Client: The target is a DNA-binding XRE family transcriptional regulator from Rhodobacterales.

Target sequence: MRPDIILTPSDLAHVLKRRRKEFGVRQEELAGLFALSRFTVIAAESGEGDPKLSTVLKLVEALGLRLVAIPNVVADRLVLPDPPPPPPDHVDVDDADWEIGEGPQ

Starting nanobody, numbered sequentially: QVQLVESGGGLVQAGGSLRLSCAASGSVFSLDVLGWYRQAPGKQRELVAAITSTGSANYADSVKGRFTLSRDNAKNTVYLQMNSLKPEDTAVYYCNVLPKRGYWGQGTQVTVSS

Computed backbone of the complex, before any changes:
């Protein structure tokens, strides 16, 4: 898995939304489960706000992420294609995003 | 690659208790987030409880105070203790972890009779 480089609120929004979908939860579930307001989650995923750092840290923890600070030269190496191959999968890793009623895949 | 096996479901009377287990194989169980989900017939799957990498456990309002997560990293297992069960808790229960979204297990059936 390659790290995401976050430089703008829009970058953050894309990362948060993708992680939420990977976790398989709706925005209202994330808000309710992790003690966030629904408005906070919606605003952060819109990319149009400037969320407080405390909000960002809470969201990234809720989605199993951490913020790290690394020098740009190191970050450039992490972004370049040097991926481990994806592990073989038992089922198709498709659009498990938000899907209602999707059973075991 | 991680495999998750749910177990511990069964038939129980209202007010009763069950403990569900989510056992992981492979190297990734020390992962970021593990969630317990449930799906009743004709309803969408919902997240009911989750535990983060820092050990914070969080619960949906419908189960708060009745369900408790615990984690045994040595055994790569997460437990969901379900107390004061209600008929509306009847569902197939699943566990899953980030970032592995390629598979859901078969789940474990919980049936609560009134």
């Amino acid at each position: 898995m390659r790290p995401d480089i976050i430089l703008t609120p829009s970058d953050l929004a894309h990362v948060l939304k993708r992680r939420r979908k990977e976790f398989g939860v709706r925005q209202e579930e994330l808000a309710g489960l992790f003690a966030l307001s629904r408005f906070t989650v919606i605003a952060a995923e819109s990319g149009e706000g400037d969320p407080k750092l405390s909000t960002v840290l809470k969201l990234v923890e809720a989605l199993g992420l951490r913020l790290v600070a690394i020098p740009n030269v190191v970050a450039d190496r992490l972004v370049l294609p040097d991926p481990p191959p994806p592990p073989p999968d038992h089922v198709d890793v498709d659009d498990a995003d938000w899907e209602i009623g999707e059973g075991p895949q | 690659q991680v495999q998750l096996v749910e177990s511990g479901g069964g038939l129980v009377q209202a007010g009763g208790s069950l403990r569900l287990s989510c056992a992981a194989s492979g190297s990734v169980f020390s992962l970021d987030v593990l969630g317990w989900y449930r799906q009743a017939p004709g309803k969408q799957r919902e997240l009911v409880a989750a535990i983060t990498s820092t050990g914070s456990a969080n619960y949906a309002d419908s189960v708060k105070g009745r369900f408790t997560l615990s984690r045994d990293n040595a055994k790569n297992t997460v437990y969901l203790q379900m107390n004061s069960l209600k008929p509306e808790d009847t569902a197939v229960y699943y566990c899953n972890v980030l970032p592995k979204r390629g598979y859901w297990g078969q789940g474990t059936q919980v049936t609560v009779s009134s």

Consultant: Every structure and outcome here comes from computation, not from measurement.

Client: The first trial is N58G, in the binder's CDR2, where the asparagine rests on the target's L33 and F34. Is predicted binding weaker or stronger?

Consultant: Stronger, so this becomes the baseline. Glycine only grazes those residues, and the pose shifts. The binder gives up hydrogen bonds from Y37 and Q44, plus a contact from L47, but its S56, Y59 and K64 gain bonds to the target's E61, L33 and G32, respectively. Removing the side chain probably lets the backbones approach.

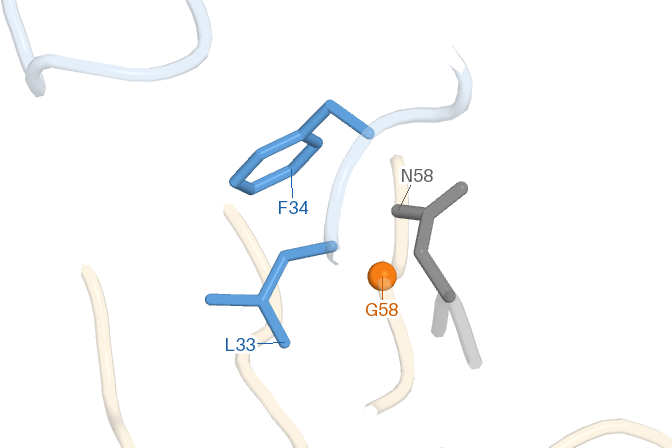
N58G beside the target's L33 and F34, with the old side chain gray, the new residue orange and the target blue. These views use one predicted model apiece and draw its polar contacts as dashes; the text goes by what most predictions agree on, which may be fewer bonds.

Client: In CDR3, P99 lies against the target's R19, E22 and F23. Is modelled binding lower or higher after P99R?

Consultant: Lower, and no reliable pose emerges. Proline may both shape the loop and fit this patch, which a long, flexible arginine would struggle to do.

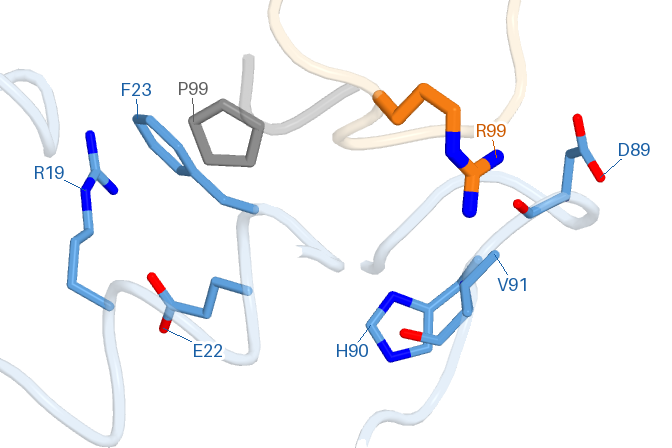
P99R overlaid on the earlier pose, near the target's R19, E22 and F23.

Client: Next door, L98 contacts the target's F23. Does the L98M variant retain less predicted affinity than the baseline?

Consultant: No, it holds more, and we keep it. Methionine still meets F23, in a shifted pose. Its unbranched chain may adapt better to the aromatic ring, though the contacts alone don't explain the gain.

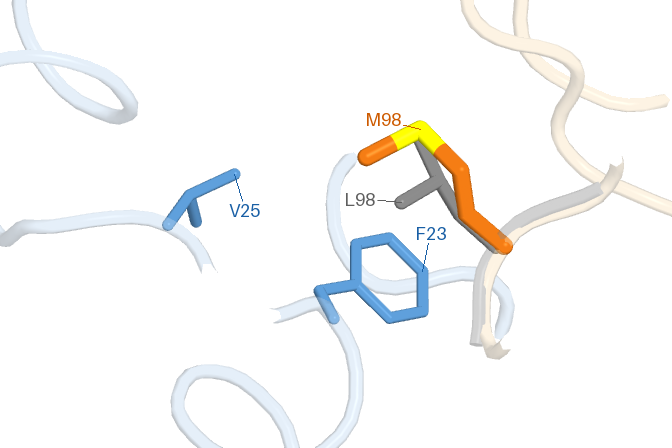
L98M near the target's F23 and V25, with the old binder overlaid on the new pose.

Client: V33 in CDR1 also touches the target's F23. Would V33S be a predicted upgrade?

Consultant: No, a downgrade. Serine still reaches F23, and the binder's L47 picks up the target's V25, but its T52 loses both packing and a hydrogen bond with the target's E61. A small polar group probably supports the fit less well than valine.

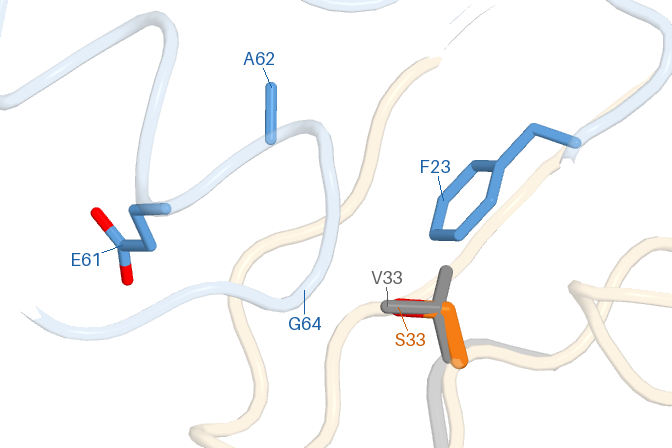
V33S with the target's F23, E61, A62 and G64.

Client: Now G58N, Y59F and P99T together. G58 skims the target's L33 and F34, Y59 bonds backbone to backbone with L33, and P99 sits on R19, E22 and F23. Weaker or stronger in the model?

Consultant: Far weaker, with no dependable pose. Restoring asparagine reverses an earlier gain, and losing proline may loosen CDR3, but this trial cannot separate the three mutations.

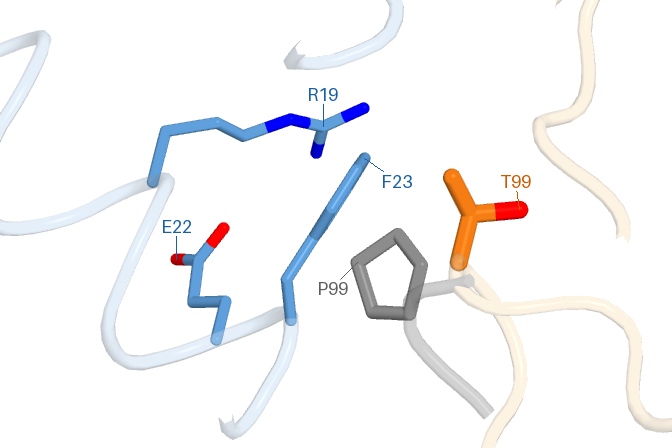
P99T overlaid on the earlier pose, beside the target's R19, E22 and F23.

Client: M98 leans on the target's F23. Is computed binding lower or higher after M98I?

Consultant: Much lower, and the binder cannot be placed confidently. Leucine, methionine and isoleucine are all hydrophobic, so shape seems to matter. Isoleucine branches right beside the backbone, where there may be little room.

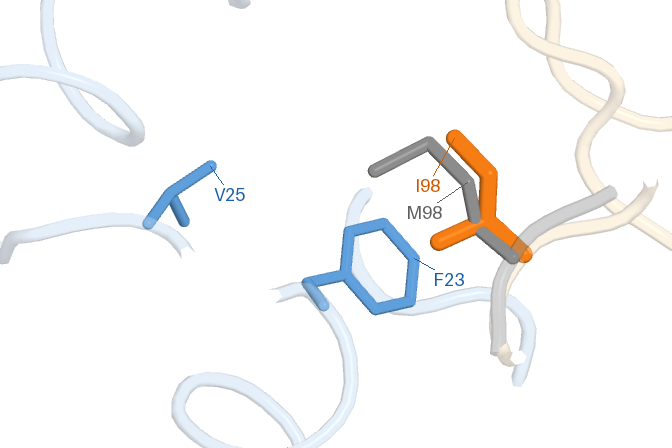
M98I beside the target's F23 and V25.

Client: G102 in CDR3 just brushes the target's P87. Does G102A retain less predicted affinity?

Consultant: Yes, it retains less. Alanine makes the same faint contact, so the interface offers no clear explanation. The loop may need a backbone conformation that glycine adopts more easily.

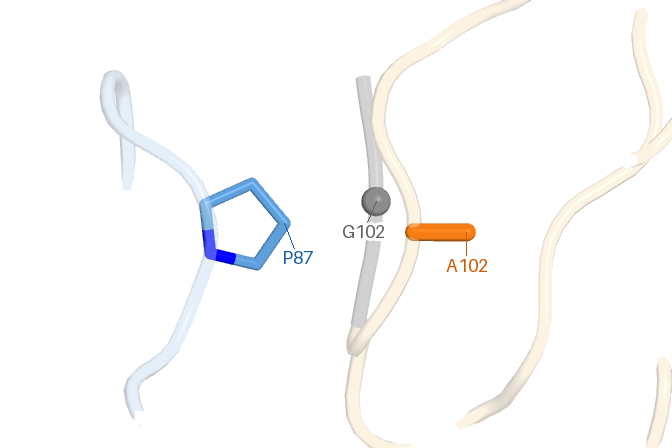
G102A near the target's P87.

Client: Suppose that same glycine by P87 takes a charge, with G102E. Is that an expected upgrade?

Consultant: No, a downgrade. Glutamate finds no lasting partner, and the binder's R101 comes off the target's P84. Both a small and a charged replacement lose ground, suggesting that glycine's flexibility is what counts.

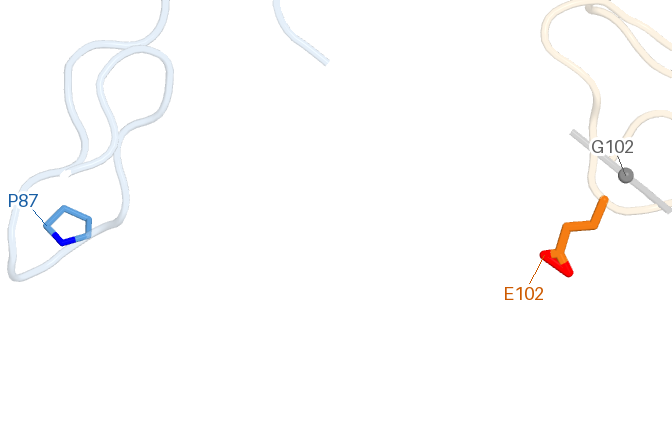
G102E near the target's P87.

Client: K100, also in CDR3, has only a glancing contact with the target's P87. Is the binder predicted to be weaker or stronger with K100R?

Consultant: Stronger, giving a new baseline. Arginine lies against P87 and forms a salt bridge with the target's D89. Its broad, flat guanidinium group probably suits a loop offering both a proline ring and a carboxylate.

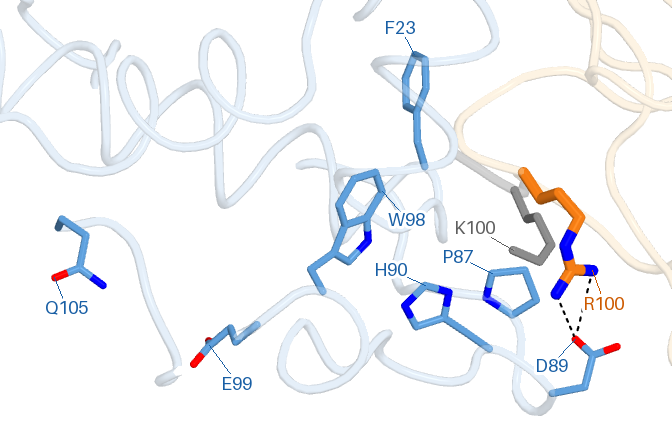
K100R with target residues including P87, D89 and H90.

Client: What about P99T alone, replacing the proline that meets the target's R19, E22 and F23? Lower or higher predicted binding?

Consultant: Far lower. Threonine keeps only F23, and the binder's R100 loses the target's P87 and D89. New contacts from L47 to the target's V25 and from R101 to its E22 don't compensate. Proline's rigid ring likely positions the neighboring arginine too.

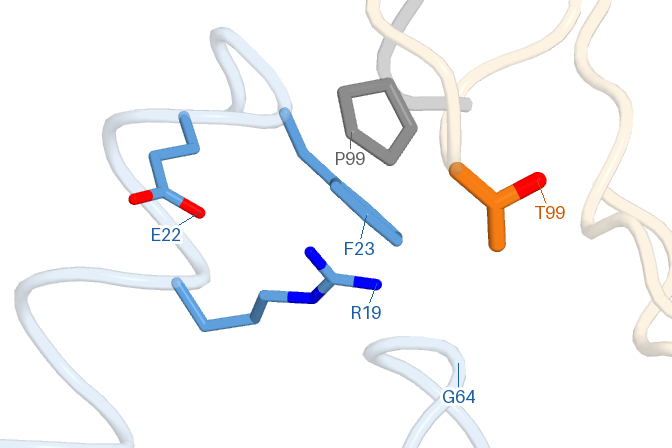
P99T with the target's R19, E22, F23 and G64.

Client: Next come V33L, S56A and G58W. V33 touches the target's F23, S56 hydrogen-bonds to its E61, and G58 grazes its L33 and F34. Does this variant retain less modelled affinity?

Consultant: Yes, far less, and no convincing pose is found. Alanine cannot make serine's hydrogen bond, and either larger side chain could crowd the interface. No single mutation can be blamed.

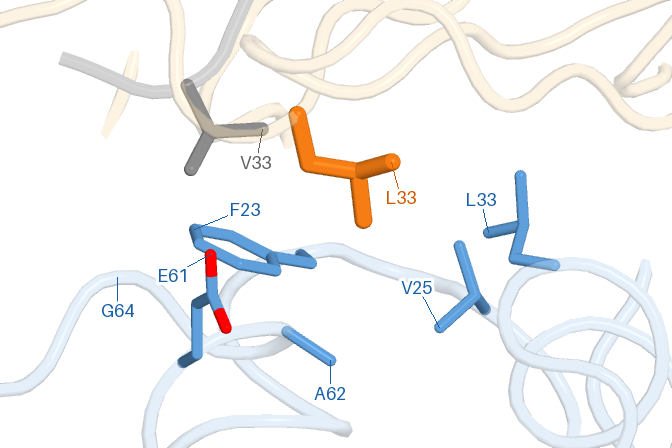
V33L with target residues including F23, V25 and L33.

Client: Suppose we combine L34V, S56T and Y59H. The binder's L34, in CDR1, has no persistent target contact, S56 bonds to the target's E61, and Y59 pairs with the backbone of its L33. A predicted upgrade?

Consultant: Yes, an upgrade, and all three join the baseline. V34 stays clear of the target, H59 preserves the backbone bond, and T56 keeps E61 while also contacting the target's F34. Threonine's extra methyl group plausibly helps, but none of the three is tried alone.

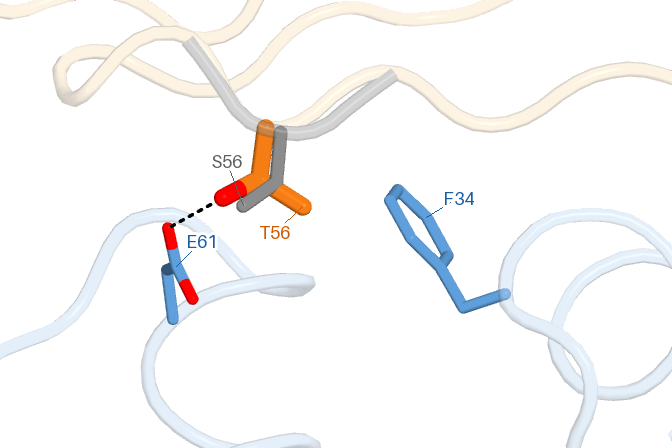
S56T between the target's F34 and E61.

Client: R100 rests on the target's P87 and pairs with its D89. Weaker or stronger predicted binding with R100K?

Consultant: Weaker. Lysine packs against P87 but loses the salt bridge, even though the binder's W104 gains a hydrogen bond to D89. Positive charge alone seems insufficient, and arginine's reach and geometry probably matter.

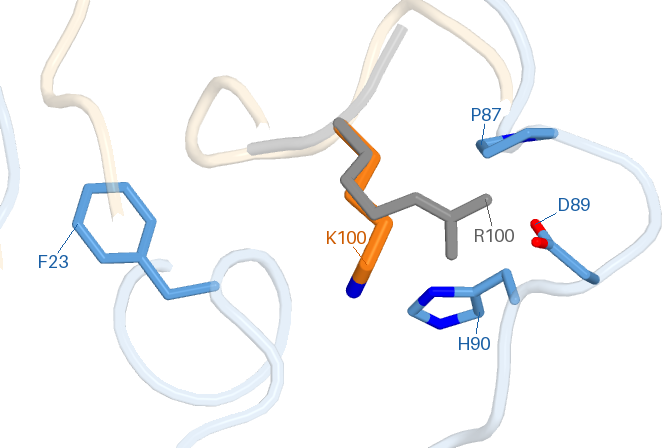
R100K with the target's F23, P87, D89 and H90.

Client: Y103 in CDR3 lies along the target's P88 and D89. Is computed binding lower or higher after Y103F?

Consultant: Neither, essentially the same, so tyrosine stays. Phenylalanine keeps both contacts, although the binder's T56 slips off the target's F34. The hydroxyl appears dispensable.

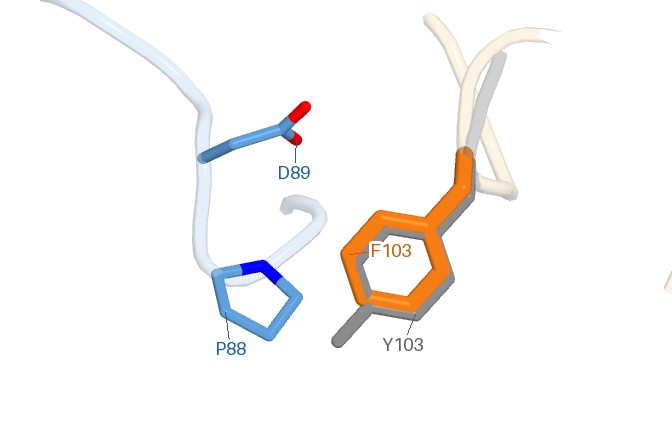
Y103F against the target's P88 and D89.

Client: L31 in CDR1 scarcely reaches the target's R66. Does L31T retain less predicted affinity?

Consultant: No, it retains about the same, and the baseline stands. Threonine makes no stable contact, so leucine's light touch probably contributes little.

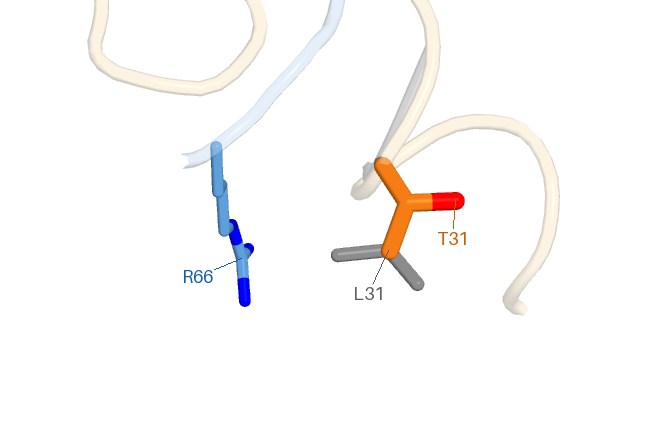
L31T near the target's R66.

Client: Suppose G58, which skims the target's L33 and F34, is changed by G58V. Would the model call that an upgrade?

Consultant: No, a large downgrade, without a trustworthy pose. Valine might seem suited to those hydrophobic neighbors, but glycine also beats asparagine here. The close backbone approach probably leaves no space for a side chain.

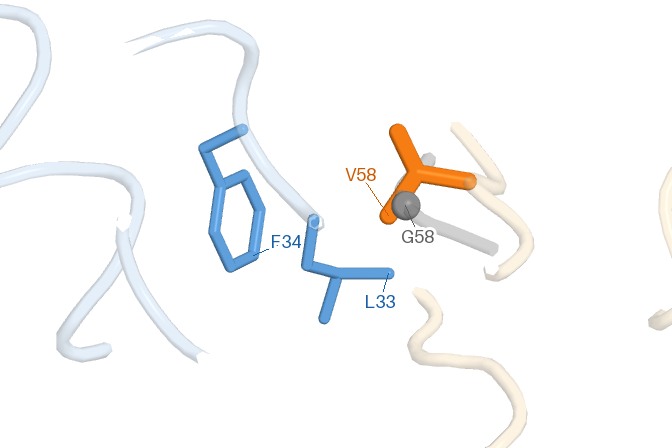
G58V beside the target's L33 and F34.

Client: T54 in CDR2 hydrogen-bonds to the target's E61. Is predicted binding weaker or stronger with T54P?

Consultant: Neither, and threonine stays. Proline replaces the bond with simple packing against E61. The binder's T52 and T56 also bond to that glutamate, which may make a third donor unnecessary.

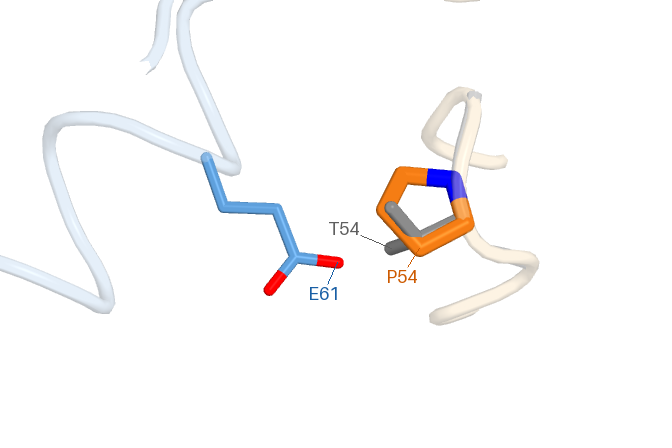
T54P beside the target's E61.

Client: Now V33A, R100S and R101K. V33 contacts the target's F23, R100 engages its P87 and D89, and R101 rests on its P84. Is expected binding lower or higher?

Consultant: Much lower. Alanine still touches F23, but S100 only brushes P87 and D89, and K101 trades P84 for a faint contact with P87. Losing the salt bridge likely contributes, as with R100K, though the mutations cannot be ranked individually.

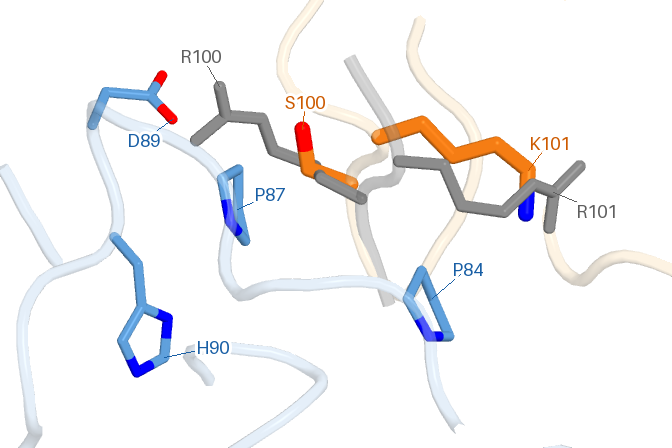
R100S and R101K with the target's P84, P87, D89 and H90.

Client: Does L31Y, enlarging the leucine that grazes the target's R66, retain less predicted affinity?

Consultant: No, about the same, so leucine stays. Tyrosine also just grazes R66, while the binder's T56 loses the target's F34. With three quite different side chains tolerated, position 31 appears peripheral.

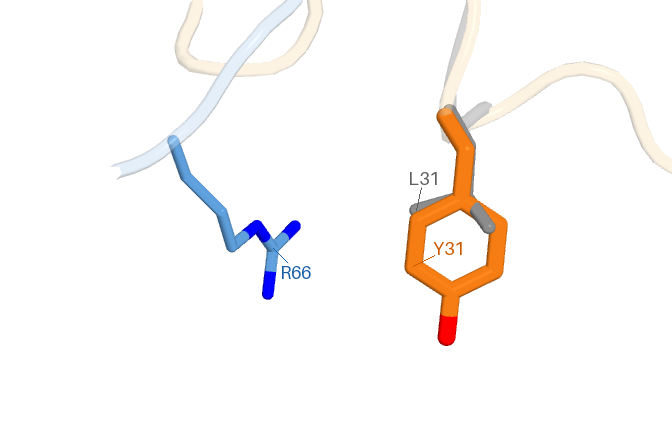
L31Y near the target's R66.

Client: Which design comes out best overall?

Consultant: The one carrying L34V, S56T, N58G, Y59H, L98M and K100R. It is predicted to bind far better than the start, with a confidently modelled interface.

Final sequence: QVQLVESGGGLVQAGGSLRLSCAASGSVFSLDVVGWYRQAPGKQRELVAAITSTGTAGHADSVKGRFTLSRDNAKNTVYLQMNSLKPEDTAVYYCNVMPRRGYWGQGTQVTVSS

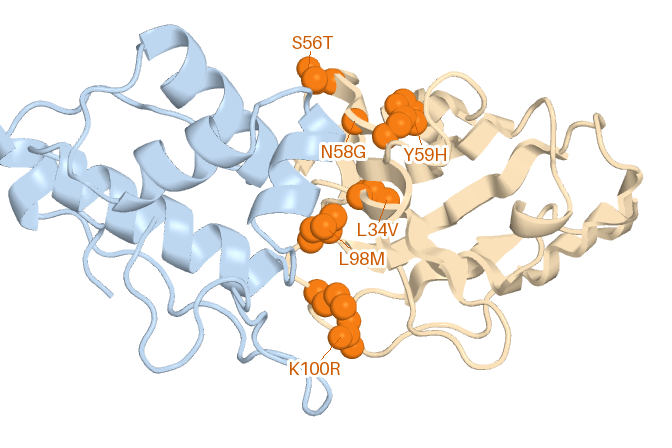
The final complex, with the target pale blue, the binder pale orange and side chains that differ from the start as orange spheres.

Client: So what does this target want from a binder?

Consultant: The predictions favor a hydrophobic cluster around the target's F23, formed by the binder's V33, M98 and P99, with that proline also covering R19 and E22.

They favor glycine at binder position 58, apparently leaving room for residue 59 and K64 to bond with the target's backbone at L33 and G32, while the binder's L47 packs against L33. Small hydroxyl side chains at 52 and 56 meet the target's E61 and F34.

At the target's proline-rich loop, they favor arginine at 100 for P87 and D89, supported by R101 on P84, glycine at 102, and either tyrosine or phenylalanine at 103.

Positions 31 and 54 tolerate the changes tried. The predictions argue against serine at 33, asparagine or valine at 58, isoleucine at 98, lysine at 100, and replacing P99 or G102.